# Antibody Fv mutations against an archaeal CRM domain protein

The target was a CRM domain-containing protein from an unclassified Candidatus Bathyarchaeota archaeon, and the sequence used may be a single domain of it.

Target sequence: MTAGKKRFVKRHLGDERATILIGKGGASEKLLKEIGKQLDKNKMVKVKILKTALADIDAKHFAQKIAEQAGAALVEIRGHKFMLYKSRKK

The binder was an antibody Fv with a heavy chain (HC) and a light chain (LC), each numbered sequentially. Residues labelled HC or LC are the binder's, and all others are the target's.

Starting design: VH: QVQLVQSGGEVKKPGASVKVSCKASGYTEDNNTVSWVRQAPGQGLEWMGWILPESGTTNYEQKFQGRVTMTTDTSTGTAYMELRSLTSDDTAVYYCARRPYSIPRKKPPSGMEVWGQGTTVTVSS VL: DIQLTQSPDSLAVSLGERATINCKSSQSMDERNPILNTLAWYQQKPGQPPKLLIYWIKYRASGVPDRFSGSGSGTDFTLTISSLQAEDVAVYYCQQEYFGKYTFGGGTKVDIK

A model of the two together, with the target as the first chain:
Amino acid sequence: MTAGKKRFVKRHLGDERATILIGKGGASEKLLKEIGKQLDKNKMVKVKILKTALADIDAKHFAQKIAEQAGAALVEIRGHKFMLYKSRKK
Amino acid sequence: QVQLVQSGGEVKKPGASVKVSCKASGYTEDNNTVSWVRQAPGQGLEWMGWILPESGTTNYEQKFQGRVTMTTDTSTGTAYMELRSLTSDDTAVYYCARRPYSIPRKKPPSGMEVWGQGTTVTVSS
Amino acid sequence: DIQLTQSPDSLAVSLGERATINCKSSQSMDERNPILNTLAWYQQKPGQPPKLLIYWIKYRASGVPDRFSGSGSGTDFTLTISSLQAEDVAVYYCQQEYFGKYTFGGGTKVDIK
Repeated sequence: MTAGKKRFVKRHLGDERATILIGKGGASEKLLKEIGKQLDKNKMVKVKILKTALADIDAKHFAQKIAEQAGAALVEIRGHKFMLYKSRKK
Repeated sequence: QVQLVQSGGEVKKPGASVKVSCKASGYTEDNNTVSWVRQAPGQGLEWMGWILPESGTTNYEQKFQGRVTMTTDTSTGTAYMELRSLTSDDTAVYYCARRPYSIPRKKPPSGMEVWGQGTTVTVSS
Repeated sequence: DIQLTQSPDSLAVSLGERATINCKSSQSMDERNPILNTLAWYQQKPGQPPKLLIYWIKYRASGVPDRFSGSGSGTDFTLTISSLQAEDVAVYYCQQEYFGKYTFGGGTKVDIK
């Protein structure tokens, strides 16, 4: 993922509210499908991780795992929020 | 298909270091972890750690903390594992492994689906 | 730290019969975070790297025959080979991912009786 694309995503989502919250149920199959749907529709999504979802793992590791499962690039994580980007090319 | 090709076998003396490479071929624009797993002769599999190529974030098994360094070169699609202060107990086959790039599916893949061929490291006086 | 205990250490099964391999974890699966706490099964033949058979407890990897199935919950997990074939002679490993740490079981050798 290029630095230009990272800046583009940050401009669009940087001050926006997260559209997906990960709560005490964690990152279920249903949640991953919802992330996938928003990525397919908008190429990007902002996610917030509630403290109860993290257990003892740091937020960066959790976000990277979600990015991996969604087939998306992790653009940035700040605190418990992160942004994902997915190119539409196969 | 992604294939992982590792560097060739090495013979080392106690106290030396070894650096094993693992180059991905095929489509590699993913953020999947690269794990390193070793297997001593006649023994089971032992996870050493993983690295996330894009961020460089690592997680090492406690046994190897301080002796191992995992790195990547994303421009070439190559991962590296360096193990220092070798002893004869480090004689093993060393594997790299990755998940495939996850395309949205009803069954998101997990586990290490793609493995390198293995690199034999022999530590002897 | 997580310990995975496989049983039995070795198993001999007649061709076409059912083989059952057990894996017990020292840590329960946390259903709240299934992508961070999950279990896989691998097959390894001599001189070869491990081959992924089952991921996320019960899903078969690409190209794995239907005779392989995974099940379990909590601390107890099972790999079943419904009708053992000659090519299934191998060592089988379970592997747990637990919040970024990976642990392998000790392995189960499966042979033909």

The site centred on a helix that includes H61 to Q69, together with the G25 to S28 loop and the helical residues E29 and L32. At the start, the HC lay against H61, Q64 and E68, while the LC covered the loop and reached F62, K65 and I66.

Nothing was measured: every structure and outcome here came from a predictive model. Each mutant was built on and compared with the reference, the best design up to that point.

## HC S to P at position 110; LC R to G at 32, L to P at 39 and Y to N at 59

The predicted effect of these mutations was negative. LC R32 had rested on G25 and LC Y59 had hydrogen-bonded to E29, while the other two positions had no stable contact. The mutant could not be placed reliably on the target. Prolines and glycine may have disturbed the loop shapes, but no single cause could be identified.

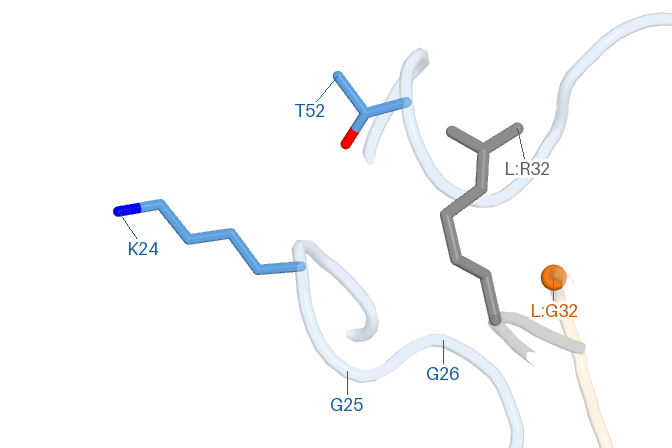
LC R to G at position 32 near K24, G25, G26 and T52, with the old side chain gray, the new one orange and target residues blue. In every panel, a dashed line is a polar contact in that particular model; the text follows the consensus of the predictions, so the two can differ.

## HC S to A at position 55

Alanine at this CDR-H2 position left predicted binding about the same, and it was not kept. Removing the hydroxyl removed a hydrogen bond to Q64, and HC N31 lost its bond to the A72 backbone. Meanwhile HC E54 and LC R32 gained bonds to the backbones of M1 and A27, respectively, which may have compensated.

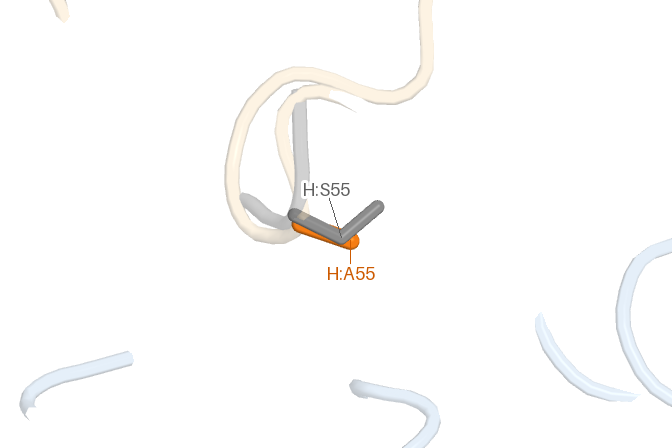
HC S to A at position 55, with the old binder overlaid on the new pose and no target residue close enough to draw.

## HC T to I at position 33 and S to K at 102; LC R to N at 32

This mutant was predicted to bind more weakly. HC T33, in CDR-H1, had packed against E68 and hydrogen-bonded to it through both backbone and side chain. HC S102 had only grazed E68 to G71, and LC R32 had lain on G25. Isoleucine lacks threonine's hydroxyl, a plausible cost beside a carboxylate, but no dependable pose emerged to test that idea.

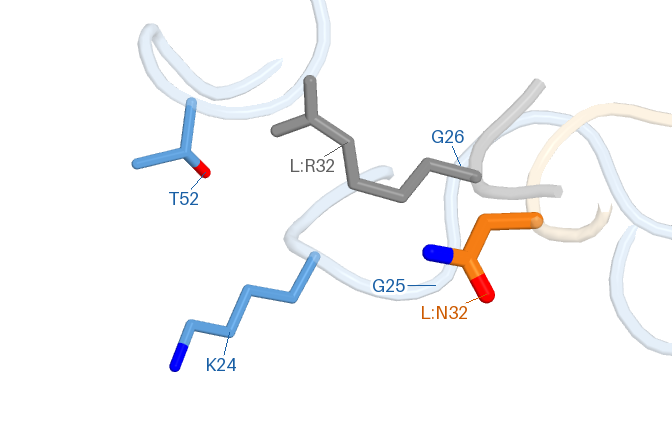
LC R to N at position 32, with K24, G25, G26 and T52.

## HC L to Y at position 52 and S to L at 110; LC P to N at 34 and I to Y at 35

Together these gave a predicted loss. In CDR-L1, LC P34 had sat on S28, and LC I35 had nestled among A27, L32, K65, I66 and Q69. HC L52 had touched Q64, while HC S110 had no lasting contact. Tyrosine may have fitted the isoleucine's space poorly, although the mutant's placement was too uncertain to tell.

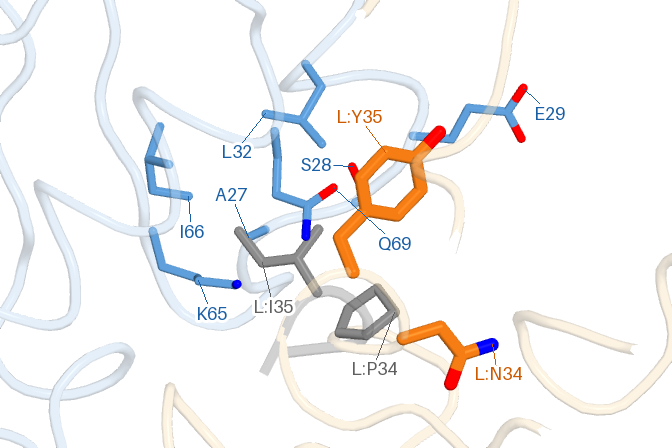
LC I to Y at position 35 and P to N at 34, with A27, S28, E29, L32, K65, I66 and Q69.

## HC L to F at position 52

Phenylalanine here was predicted to boost binding, and the mutant became the reference. Like leucine, the ring packed on Q64 from CDR-H2. The new contacts lay elsewhere: HC R105 met G36, the LC I35 backbone bonded to Q69, and LC Y102 bonded to K65. The larger side chain may have helped indirectly by adjusting how the Fv sat.

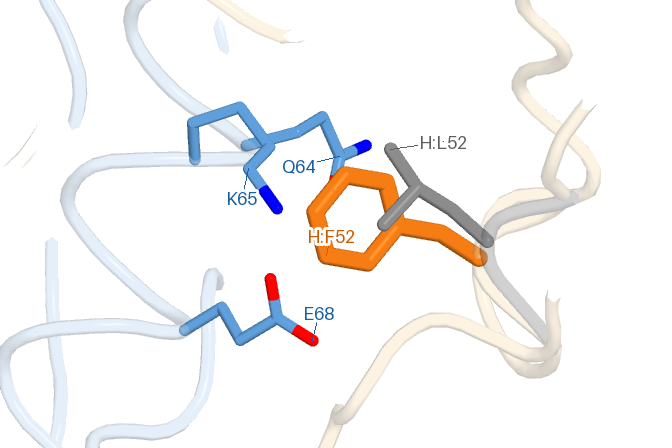
HC L to F at position 52, with Q64, K65 and E68.

## HC N to S at position 31 and E to K at 54; LC I to V at 35

A large predicted loss followed, and no credible pose was found. HC E54 had formed a salt bridge with K6, so lysine could have turned attraction into repulsion. Valine offered less bulk where LC I35 had packed on A27, S28, L32, I66 and Q69. HC N31 had made only glancing contact around A72. These effects could not be separated.

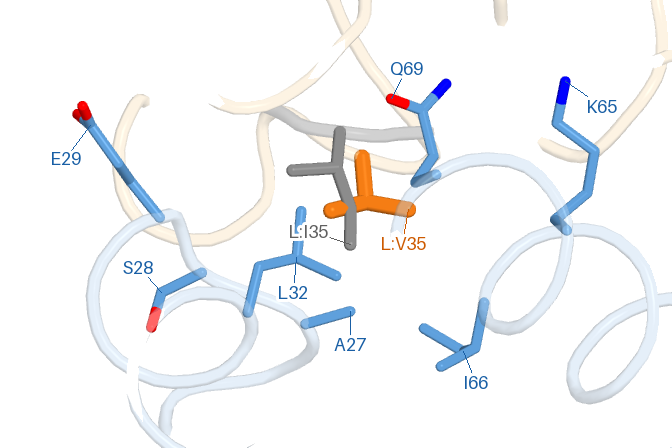
LC I to V at position 35, with A27, S28, E29, L32, K65, I66 and Q69.

## HC E to F at position 29, F to K at 52 and S to G at 55; LC R to N at 32

By the score this mutant was far inferior. It replaced both the HC F52 ring that packed on Q64 and the HC S55 hydroxyl that bonded to it. HC E29 and LC R32 had only brushed the target. Lysine may have been unwelcome near K65, but without a reliable pose this remained conjecture.

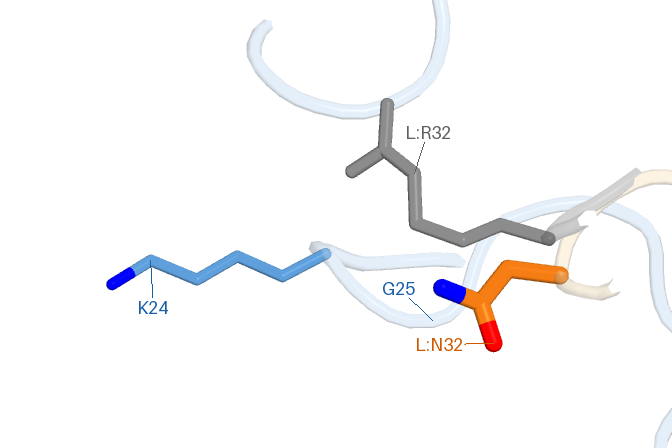
LC R to N at position 32, with K24 and G25.

## LC G to M at position 100

Methionine in CDR-L3 brought a predicted gain and was carried forward. Glycine had made no stable contact, whereas the long, flexible side chain packed on I57, H61 and K65, probably covering nonpolar surface that had gone unused. HC T57 moved from Q64 to H61, and the LC I35 backbone lost its bond to Q69.

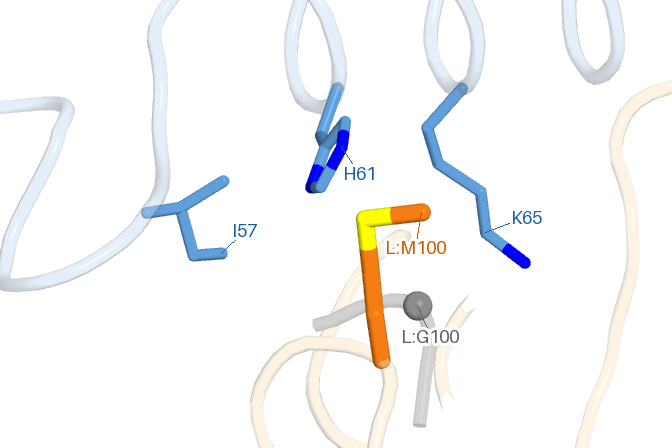
LC G to M at position 100, with I57, H61 and K65.

## LC I to Y at position 35

On its own, this mutation was predicted to diminish binding sharply. Isoleucine had packed on A27, S28, L32, K65, I66 and Q69, with a backbone bond to A27. Tyrosine kept L32 and Q69 and reached E29, but gave up the rest. The pose shifted, and HC R99 stopped packing on E68. The site appeared to suit isoleucine's compact, branched shape better than a long polar ring.

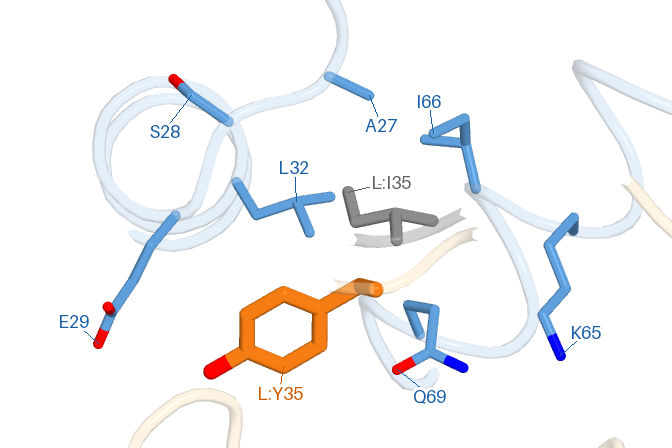
LC I to Y at position 35, with A27, S28, E29, L32, K65, I66 and Q69.

## HC S to G at position 102; LC R to K at 32 and I to Y at 35

This combination was predicted to bind far more weakly. LC K32 improved on arginine's light touch by bonding to the K24 backbone and packing on G25, while HC G102 lost serine's faint contact with A70 and G71. LC Y35 again abandoned A27 and I66, and the salt bridge from HC E54 to K6 disappeared. Given its effect alone, tyrosine was the likeliest cause.

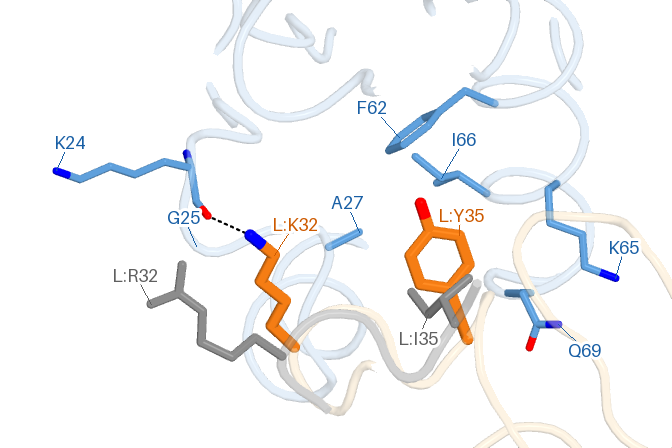
LC I to Y at position 35 and R to K at 32, with K24, G25, A27, F62, K65, I66 and Q69.

## LC N to L at position 33

Leucine at this CDR-L1 position had a negative predicted effect. Asparagine had packed on G26 and hydrogen-bonded to the A27 backbone. Leucine, similar in size but nonpolar, merely packed on A27. HC P108 gained contact with E29, but the outcome suggested that the target loop's exposed backbone needed a polar partner.

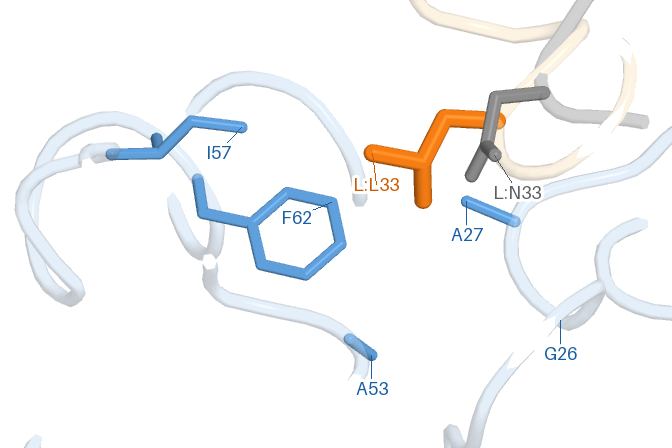
LC N to L at position 33, with G26, A27, A53, I57 and F62.

## HC P to L at position 104

This CDR-H3 mutation produced a steep predicted loss. Proline had packed on L32 and A70, but leucine held no stable contact. HC P109 also left L32, and HC N32 left E68. Since both side chains are nonpolar, proline's constraint on the loop was probably what mattered.

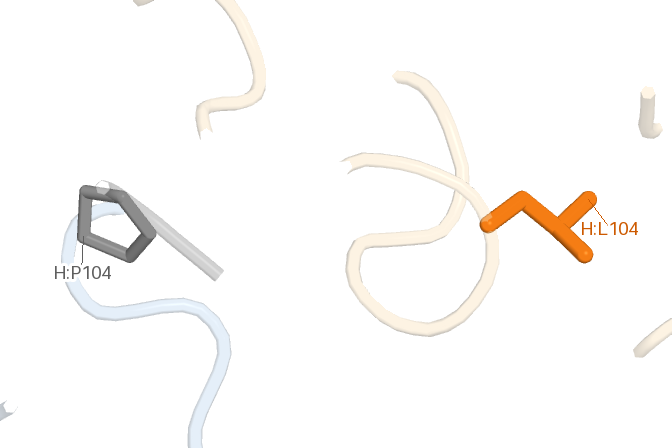
HC P to L at position 104, with the old binder overlaid on the new pose and no target residue close enough to draw.

## HC W to L at position 50 and F to L at 52; LC R to K at 32

The mutant was superior by the score and became the reference. Its pose shifted: HC L50 packed on E68 where tryptophan had met H61, and HC L52 lay on G71 instead of Q64 and K65. LC K32 bonded to the T52 backbone, where arginine had only skimmed G25 to S28. HC D30 gained a salt bridge with K86 as HC E54 lost its bridge with K6. Smaller CDR-H2 side chains may have allowed the new seating, but no mutation could be credited individually.

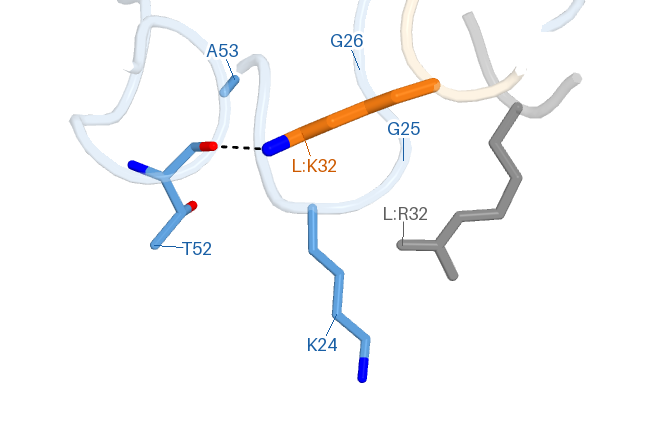
LC R to K at position 32, with K24, G25, G26, T52 and A53.

## HC L to Q at position 52 and K to E at 106; LC Y to D at 59 and F to Y at 99

This mutant was predicted to bind more tightly, and all its mutations were retained. The pose moved again. LC Y99 kept phenylalanine's contact with I57, exchanged H61 for F62 and lost a backbone bond to K65. HC Q52 left G71, where HC N31 now packed and bonded to the backbone. HC E106 only grazed E29, and LC D59 lost tyrosine's bond to it. The mutated residues' contacts did not explain the gain, though added negative charge may have suited this lysine-rich target.

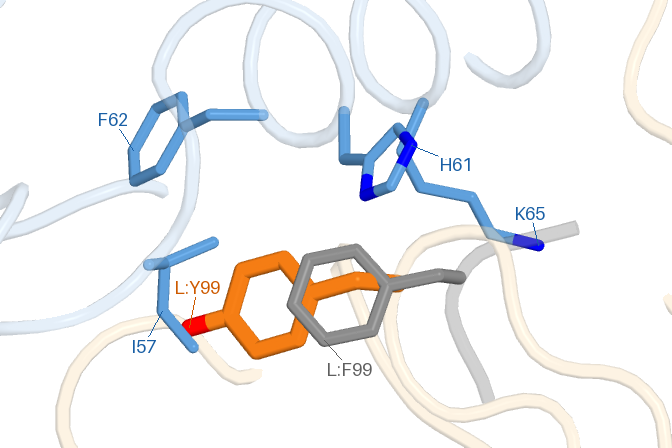
LC F to Y at position 99, with I57, H61, F62 and K65.

## HC N to E at position 31 and S to L at 55; LC I to L at 35

The predicted effect was negative. HC E31 packed on A72 and A73 but lacked asparagine's hydrogen bond to the G71 backbone. HC L55 reached L74, V75 and I77 instead of A73. LC L35 preserved most of isoleucine's contacts, but both it and LC P34 stopped packing on A27. The losses at G71 or A27 may have outweighed the new nonpolar contacts.

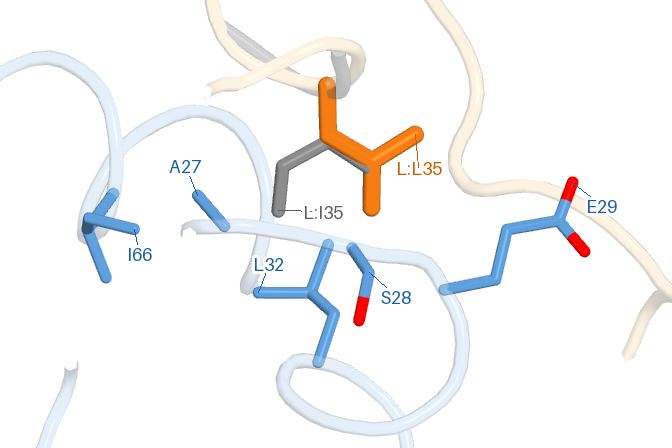
LC I to L at position 35, with A27, S28, E29, L32 and I66.

## HC T to D at position 57

Aspartate made little predicted difference, so the reference stood. Threonine had packed on Q64 from CDR-H2, whereas aspartate only skirted Q64 and L74. HC D30 gained contact with K89, while HC E54 lost a bond to M1 and HC R105 left G36. The threonine's packing seemed to contribute little.

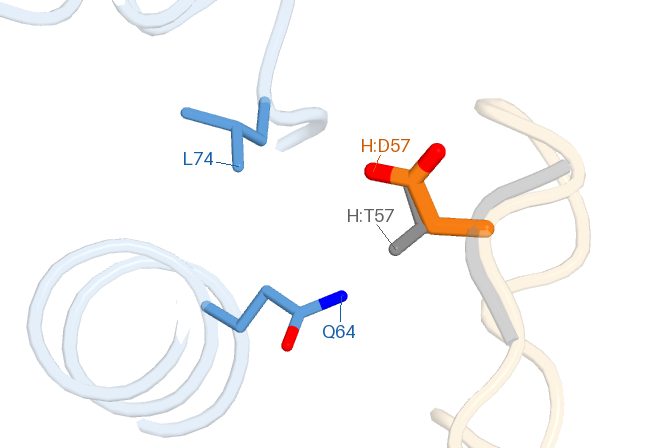
HC T to D at position 57, with Q64 and L74.

## LC L to W at position 36

Tryptophan in this CDR-L1 position was predicted to diminish binding greatly. It touched the same residues as leucine: A27, F62, K65 and I66. However, the pose shifted, and HC N31 lost its hold on G71 and A72. The bulky ring probably fitted only by displacing the rest of the Fv.

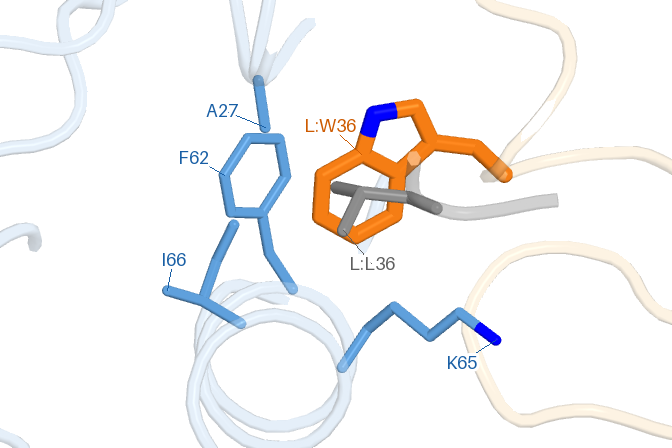
LC L to W at position 36, with A27, F62, K65 and I66.

## The final design and what the target favored

The best design was predicted to bind far more tightly than the start, with a confidently modelled interface. Its HC carried W to L at position 50, L to Q at 52 and K to E at 106. Its LC carried R to K at position 32, Y to D at 59, F to Y at 99 and G to M at 100.

Final design: VH: QVQLVQSGGEVKKPGASVKVSCKASGYTEDNNTVSWVRQAPGQGLEWMGLIQPESGTTNYEQKFQGRVTMTTDTSTGTAYMELRSLTSDDTAVYYCARRPYSIPREKPPSGMEVWGQGTTVTVSS VL: DIQLTQSPDSLAVSLGERATINCKSSQSMDEKNPILNTLAWYQQKPGQPPKLLIYWIKDRASGVPDRFSGSGSGTDFTLTISSLQAEDVAVYYCQQEYYMKYTFGGGTKVDIK

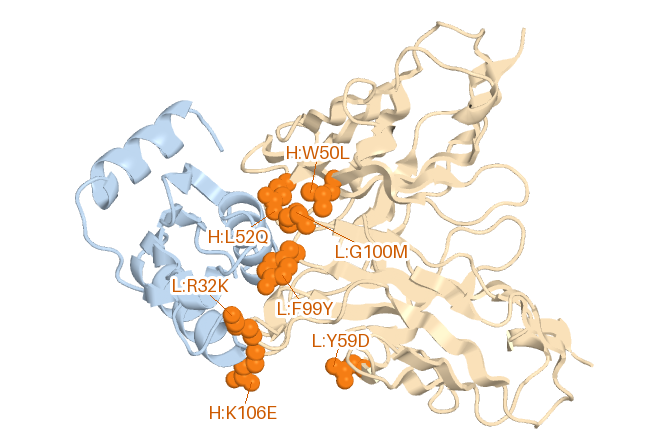
The final complex, with the target pale blue, the binder pale orange and side chains that differ from the start as orange spheres.

The predictions favored a closely fitted CDR-L1: a polar asparagine at LC 33 for the A27 backbone, isoleucine at LC 35 against A27 and L32, and leucine at LC 36 against F62 and I66. They also favored a long nonpolar side chain at LC 100 beside H61 and K65, and proline at HC 104, probably for loop shape.

Polar partners completed the modelled interface. HC T33 and HC R99 engaged E68, LC E97 paired with K65, and LC Y102 bonded to both target residues. HC N31 held the G71 backbone, while HC D30 and HC R105 formed salt bridges with K89 and D40, respectively. None of these was mutated alone, so their individual worth was less certain.

HC 55 and HC 57 tolerated the small side chains tried, and HC 52 accepted several kinds, depending on context. The predictions argued most clearly against large rings at LC 35 or LC 36, a nonpolar replacement for LC N33, and giving up the proline at HC 104.